# Substitutions in a minibinder against ribonuclease VapC

The target is the bacterial ribonuclease VapC.

Target sequence: MKLMLDTNICIYLIKKHPVSVLDRFRSFQVGTIGISIITLAELLYGVAKSRDPARNREALSEFTAPLEVAPFDTDAAAEYGRVRTVLEKQGRLIGAMDLLIAAHAVSLDVTLITNNIAEFKRVPRLNVENWL

Starting minibinder sequence: SKEKELLKMRKSSLEKYERAKRVLRFYGFEVDKEKLAEAFLKEYRKSSKSKPIKVDVYIDGDKITITVSVGDDKVEIEGKRKKR

Structure prediction before any mutation:
């Protein structure tokens, strides 16, 4: 795993639109791209609350099939504590779920793919890219 | 048929077979369904909870290779991109 997707990029890929994001995803070998288990939890919540959970569960299963889903282990937890402390001291704290995902990406030394560069670039040692 | 035999596999192995089919659909490839089933059944007989089936996927242009393995034993299945 070398690239991690945030939740918003996952939604584009599940909907297969815009095509440019889907084509970019498909340009990498299977196993290169993954998500945090935190992102999967958010996507599963979206499925559970949706108007058509069965259809959306199938769409999610199709999307996650080529992905690695990284567990949130003790290394990720240590990075979370460190990153949170740094951001709090700077008065630049970000959303809780985004912070977990960012710390997870740092712990794995992977690039985070997001359309919210401004928020995530505040995280020390995090590489970010926007595929839009 | 071989699909009935696949349904008798441990849940973890059946889920890997179903995942391989989802990967094919996501990328727009197809393989010989009988050969894919045979590969999984062959490797399943060598597998256990402590020595599970591994599935690796490699894409090269319009070709896809699915490798089903247990330890050092493996079966490769090739497929091609569906025409639009």

All structures and outcomes described here are computed, and none has been measured in an experiment.

## Candidate 1: F26R

Binder Phe26, in helix 2, rests against target Leu22, Phe25, Glu62, Phe63 and Pro66 and makes a backbone hydrogen bond to target Arg26. If F26R is engineered into this binder, the target is predicted to find it a far looser partner. No reliable binding arrangement emerges, probably because a charged group is costly to bury among mostly nonpolar side chains. The starting design remains the parent, meaning the best design so far.

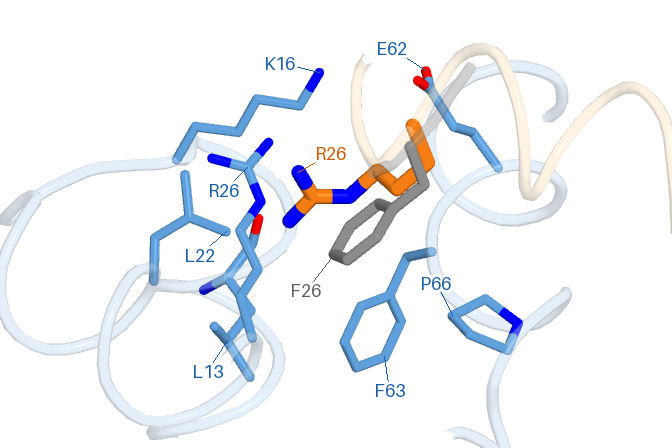
F26R overlaid on the parent's pose, with the old side chain gray, the new one orange and target residues, including Leu22, Phe63 and Pro66, blue. Dashes in these pictures mark polar contacts in a single prediction; the description keeps to bonds found in a majority of the models.

## Candidate 2: V23A + R25G

In the same helix, binder Val23 touches target Ala65 and Pro66, while binder Arg25 forms salt bridges with target Glu58 and Glu62. V23A + R25G greatly weakens predicted binding, and the variant cannot be placed with confidence. Lost packing, lost charge pairing and glycine's tendency to loosen helices could each contribute.

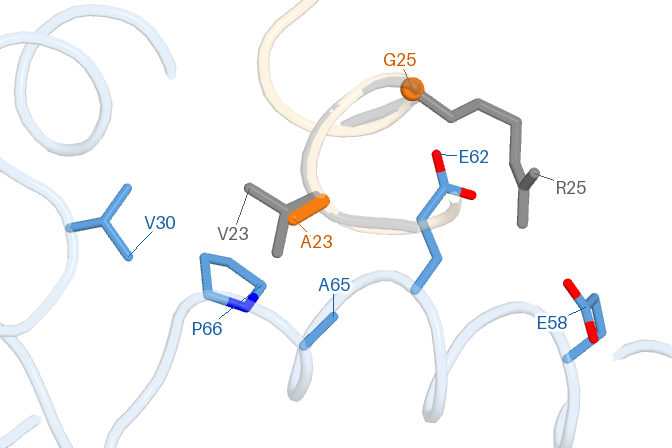
V23A + R25G overlaid on the parent's pose, near target Glu58, Glu62, Ala65 and Pro66.

## Candidate 3: R22K

Binder Arg22, also in helix 2, forms a salt bridge with target Glu58 and lies against Ser61, Glu62 and Ala65. The modelled complex with the R22K variant holds together far more tightly than the parent's, so R22K is carried forward.

Lysine keeps the packing and trades the salt bridge for a hydrogen bond to target Ser61, while binder Phe26 loses touch with target Pro66. Lysine may fit this helical surface more easily than arginine, but the contacts alone do not explain so large a gain.

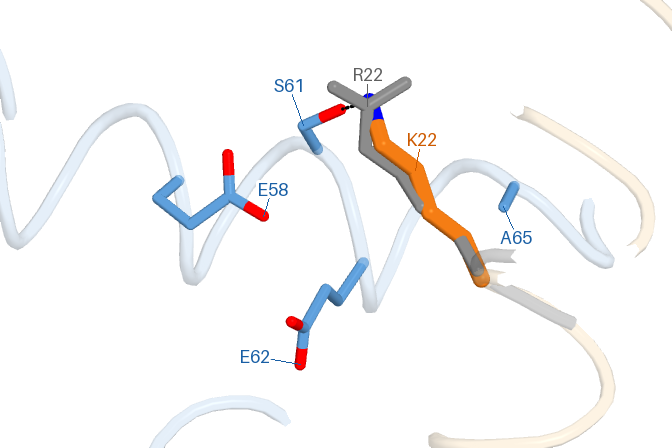
R22K beside target Glu58, Ser61, Glu62 and Ala65.

## Candidate 4: Y27A

Binder Tyr27, in helix 2, contacts target Phe25, Arg26, Val30 and Pro66. Against the parent, Y27A is predicted to be far weaker, with no dependable bound structure. Alanine's methyl group is probably too small to cover this largely hydrophobic patch.

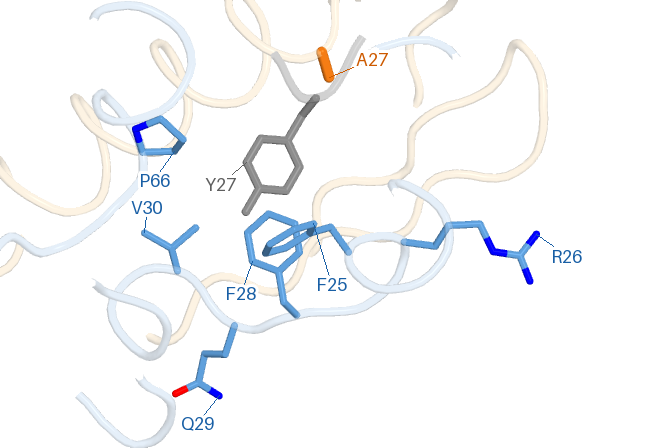
Y27A with target Phe25, Arg26, Val30 and Pro66.

## Candidate 5: K22W + I59H

Binder Lys22 hydrogen-bonds to target Ser61, and binder Ile59, in strand 1, makes a backbone hydrogen bond to target Gln29. With K22W + I59H built in, the target is expected to find the binder an essentially unchanged partner, and the parent stays.

Tryptophan loses the hydrogen bond but still covers target Ser61, Glu62 and Ala65. Histidine keeps the backbone bond, leans on target Gln29 and adds a hydrogen bond to the backbone of target Phe28. Either both substitutions are tolerated or their effects cancel.

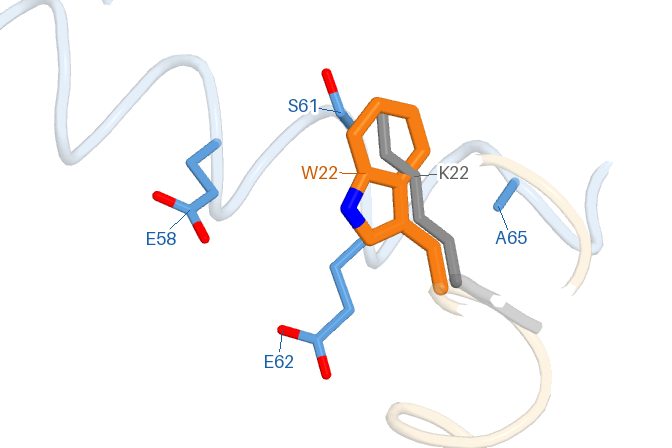
K22W beside target Glu58, Ser61, Glu62 and Ala65.

## Candidate 6: Y27L

The ring of binder Tyr27 spans target Phe25, Arg26, Val30 and Pro66. Y27L improves predicted binding and joins R22K in the parent.

Leucine sits against target Phe25 and makes a backbone hydrogen bond to target Arg26, while binder Lys22 loses contact with target Ala65. Given the result with alanine, the site seems to need hydrophobic bulk without needing a ring. A side chain can touch less of the target and still suit it better.

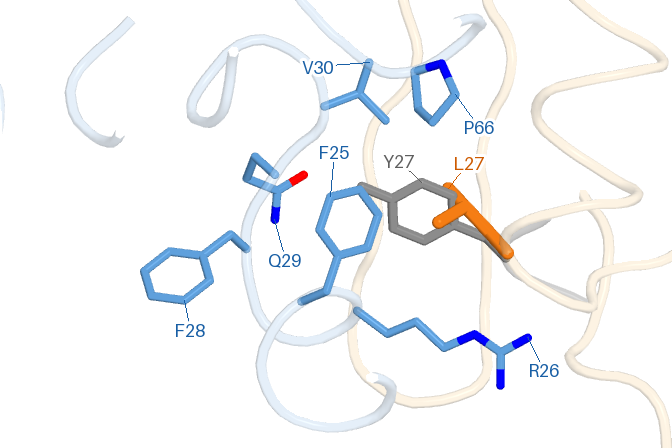
Y27L with target Phe25, Arg26, Val30 and Pro66.

## Candidate 7: K22R + F26L

In this parent, binder Lys22 contacts target Ser61 and Glu62, and binder Phe26 nestles among target Leu13, Lys16, Leu22, Phe25, Glu62 and Phe63. The K22R + F26L variant is computed to bind far less tightly than the parent, and its position on the target is uncertain. Restoring arginine reverses an earlier gain and leucine removes an aromatic ring, but this pair cannot apportion the loss.

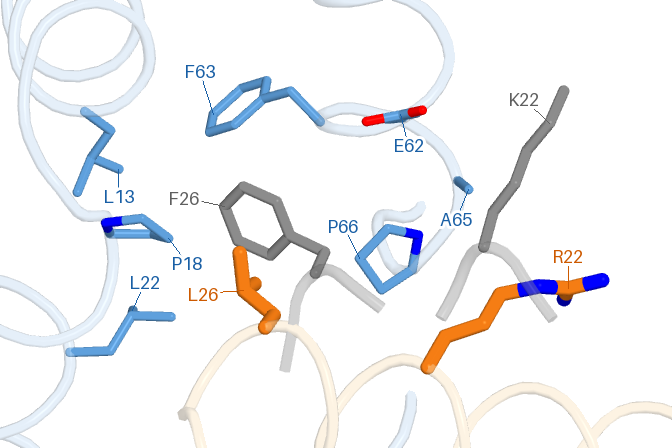
K22R + F26L with target Leu13, Leu22, Glu62, Phe63 and Ala65.

## Candidate 8: L27D

Binder Leu27 touches target Phe25 and has a backbone hydrogen bond to target Arg26. Compared with the parent, L27D comes out far weaker in the prediction, with no trustworthy placement. Aspartate is short and charged, so it would likely give up water beside the target's aromatic ring and gain little in return.

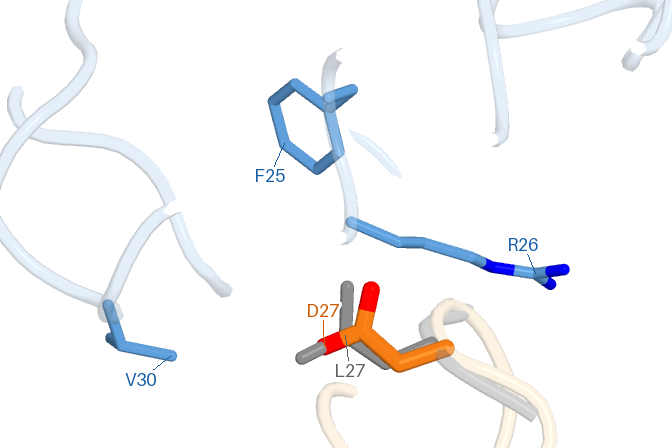
L27D overlaid on the parent's pose, near target Phe25, Arg26 and Val30.

## Candidate 9: F26L + R81Y

Binder Phe26 occupies the pocket around target Leu22 and Phe63, while binder Arg81, in a loop, lies near the like charge of target Arg26. If F26L + R81Y is introduced, the target is predicted to find the binder a much looser partner. No convincing complex is obtained. Any relief of charge repulsion is apparently outweighed, plausibly by the change in the pocket.

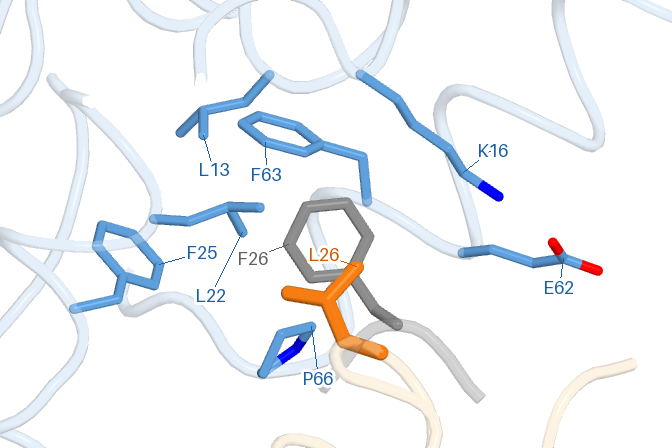
F26L among target Leu13, Lys16, Leu22, Phe25 and Phe63.

## Candidate 10: F26I

Binder Phe26 has aromatic neighbours in target Phe25 and Phe63. F26I sharply weakens modelled binding, leaving the bound arrangement unresolved. Isoleucine is hydrophobic, but it is shorter and branches close to the backbone, so it probably cannot fill the space that a flat ring does.

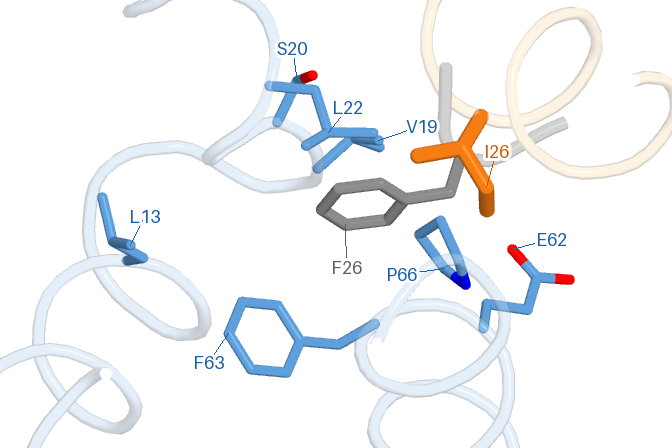
F26I with target Leu13, Leu22, Glu62 and Phe63.

## Candidate 11: F26L

Here leucine replaces binder Phe26, which reaches target Leu13, Leu22 and Phe63, with no accompanying substitution. The complex with the F26L variant is predicted to be far less tight than the parent's, and it has no well-defined geometry.

F26L alone is therefore enough to account for the losses in candidates 7 and 9, although the other substitutions may have contributed. Since arginine, isoleucine and leucine all fare poorly, the pocket appears to need phenylalanine's size and shape as well as its hydrophobicity.

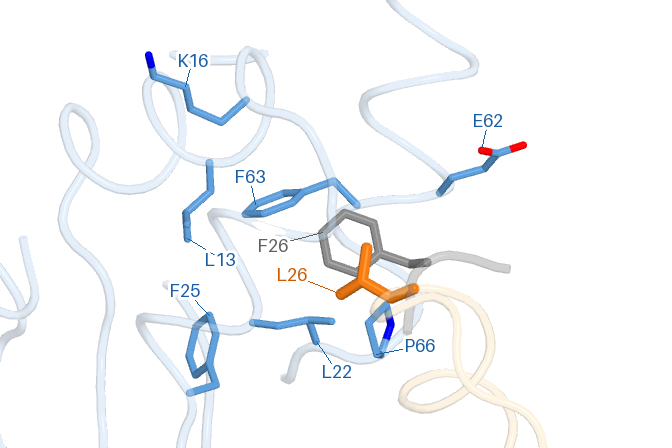
F26L near target Leu13, Leu22, Phe25, Phe63 and Pro66.

## Candidate 12: R19D

Binder Arg19, in helix 2, lies against target Ala65 and hydrogen-bonds to the backbone of Ala65 and Leu67. Set against the parent, R19D gives far weaker predicted binding and cannot be positioned reliably. Arginine can donate hydrogen bonds to backbone carbonyls from a long reach. Aspartate's side chain lacks both the length and the donors, which likely explains the loss.

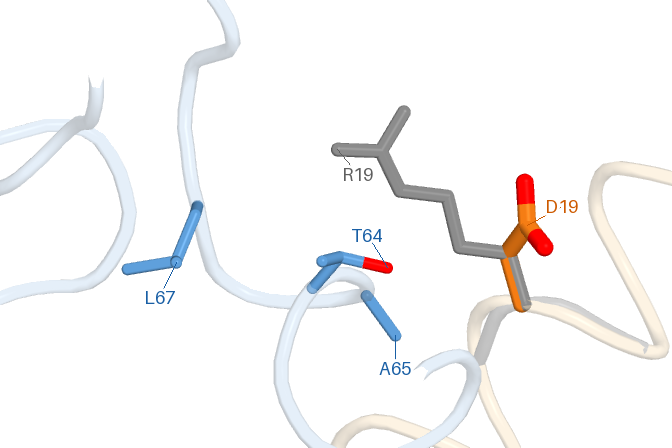
R19D overlaid on the parent's pose, near target Thr64, Ala65 and Leu67.

## Candidate 13: R25P + R84E

Binder Arg25 forms a salt bridge with target Glu62, whereas binder Arg84, in the terminal loop, has no lasting target contact. Once R25P + R84E is built in, the target is expected to find the binder a far looser partner. No credible docking results. Proline is the likelier cause, since it removes the charge pair and tends to break helices, but its effect is not isolated.

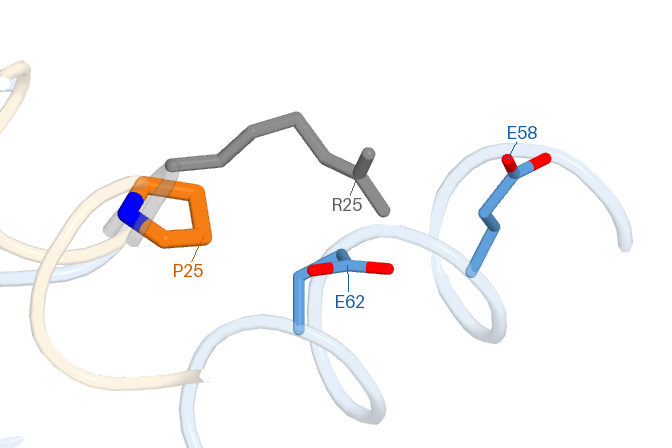
R25P beside target Glu58 and Glu62.

## Candidate 14: E3Y + I59V

Binder Glu3, in helix 1, makes no consistent contact with the target, and binder Ile59 has its backbone bond to target Gln29. E3Y + I59V weakens computed binding.

The new tyrosine also stays unengaged, while valine loses the Gln29 bond and only grazes target Arg26. Binder Phe26 switches its backbone bond from target Arg26 to Lys16, and binder Arg81 settles against target Arg26. This suggests that the binder shifts on the target, though neither substitution can be singled out.

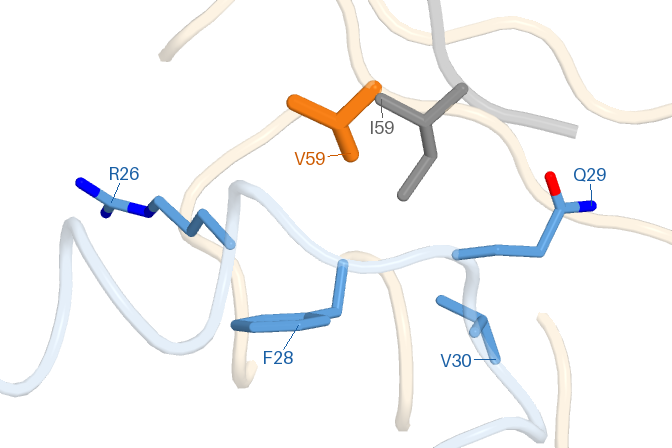
I59V with target Arg26, Phe28, Gln29 and Val30.

## Candidate 15: K22M + Y58F

Binder Lys22 hydrogen-bonds to target Ser61 and touches Glu62, while binder Tyr58, in strand 1, rests on target Gln29. The K22M + Y58F variant is modelled to bind about as tightly as the parent, which is retained.

Methionine lies along target Ser61, Glu62 and Ala65, and phenylalanine keeps the Gln29 contact. Unless opposing effects cancel, the tyrosine hydroxyl is dispensable, as are lysine's charge and hydrogen bond.

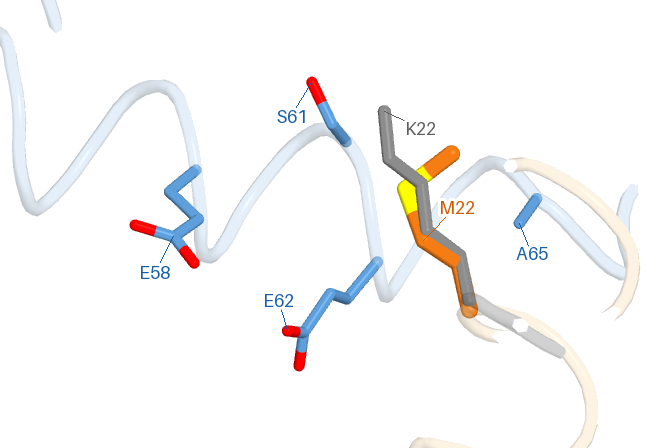
K22M beside target Glu58, Ser61, Glu62 and Ala65.

## Candidate 16: L6A + V57Y

Binder Leu6, in helix 1, has no persistent target contact, and binder Val57, in strand 1, touches target Val30. Relative to the parent, L6A + V57Y is predicted to be far stronger, and both substitutions are carried forward.

Tyrosine stays against target Val30, and alanine does not engage the target. Binder Leu27 gains packing with target Arg26 and Pro66, as does binder Ile59 with target Gln29, while binder Arg19 loses its bond to target Leu67. The larger side chain may seat the strand better against the target loop, but an indirect contribution from L6A cannot be excluded.

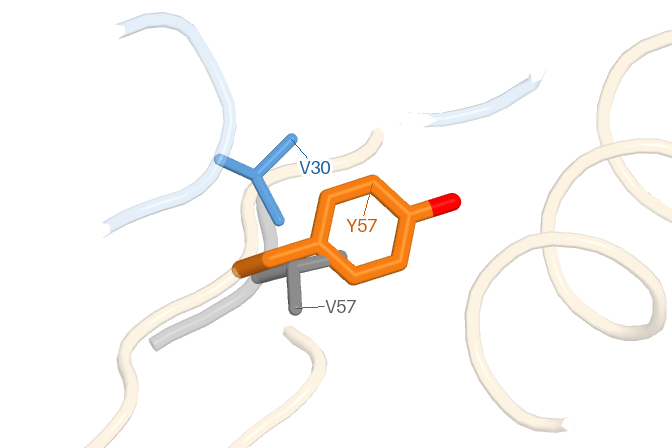
V57Y beside target Val30.

## Candidate 17: K22G + R84V

Binder Lys22 still contacts target Ser61 and Glu62, and binder Arg84 has no regular partner on the target. If K22G + R84V is engineered in, the target is predicted to find the binder a looser partner, so the parent stays.

Glycine only brushes target Glu62 and Ala65, valine remains unengaged, and binder Arg19 regains its bond to the backbone of target Leu67. Lost packing and a more flexible helix at binder position 22 are plausible causes, although R84V is not tested separately.

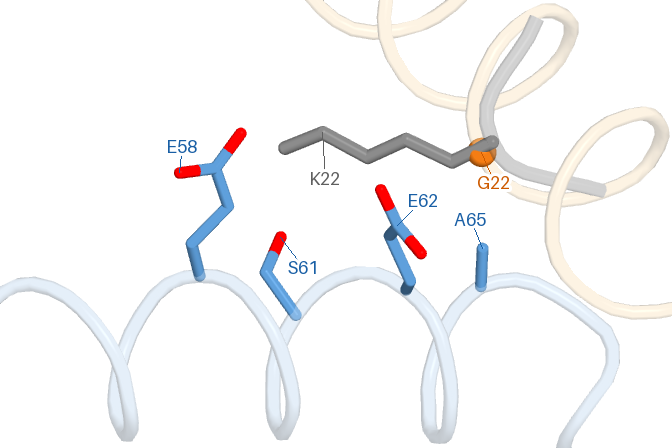
K22G beside target Glu58, Ser61, Glu62 and Ala65.

## The design with L6A + R22K + Y27L + V57Y

Candidate 16 is the best design overall. Its interface is modelled with confidence, and it is predicted to bind far more tightly than the starting design.

Final sequence: SKEKEALKMRKSSLEKYERAKKVLRFLGFEVDKEKLAEAFLKEYRKSSKSKPIKVDYYIDGDKITITVSVGDDKVEIEGKRKKR

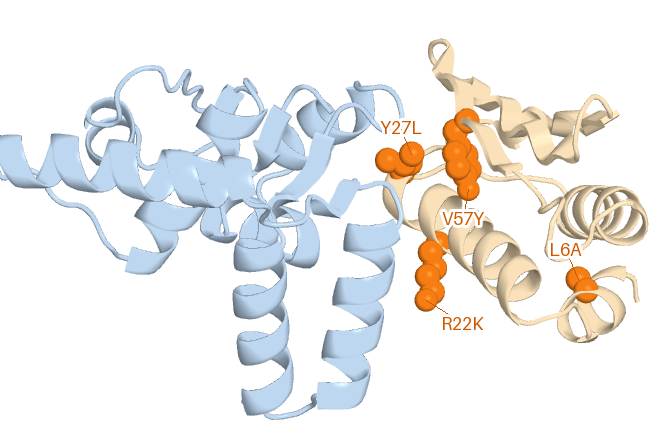
The whole final complex, with the target pale blue, the binder pale orange and the side chains that differ from the start as orange spheres.

## What VapC wants from a binder

The predictions favor an interface carried by binder helix 2. Position 26 prefers phenylalanine to every alternative tried in the pocket lined by target Leu13, Leu22, Phe25 and Phe63. Binder position 27 does best with a medium-sized hydrophobic side chain, leucine. Around this core, the favored designs keep binder Arg19 bonded to the target backbone at Ala65, binder Val23 against target Ala65 and Pro66, and binder Arg25 paired with target Glu62. The evidence for Val23 and Arg25 comes only from paired substitutions.

Binder position 22 favors lysine over arginine and appears to tolerate methionine or tryptophan. On binder strand 1, the predictions favor Tyr57, tested together with Ala6, against target Val30, with an aromatic residue at binder position 58 and a backbone bond from position 59 engaging target Gln29.

The predictions argue against charged or aliphatic side chains at binder position 26, tiny or acidic ones at 27 and aspartate at 19. With less certainty, they also disfavor glycine or proline within helix 2.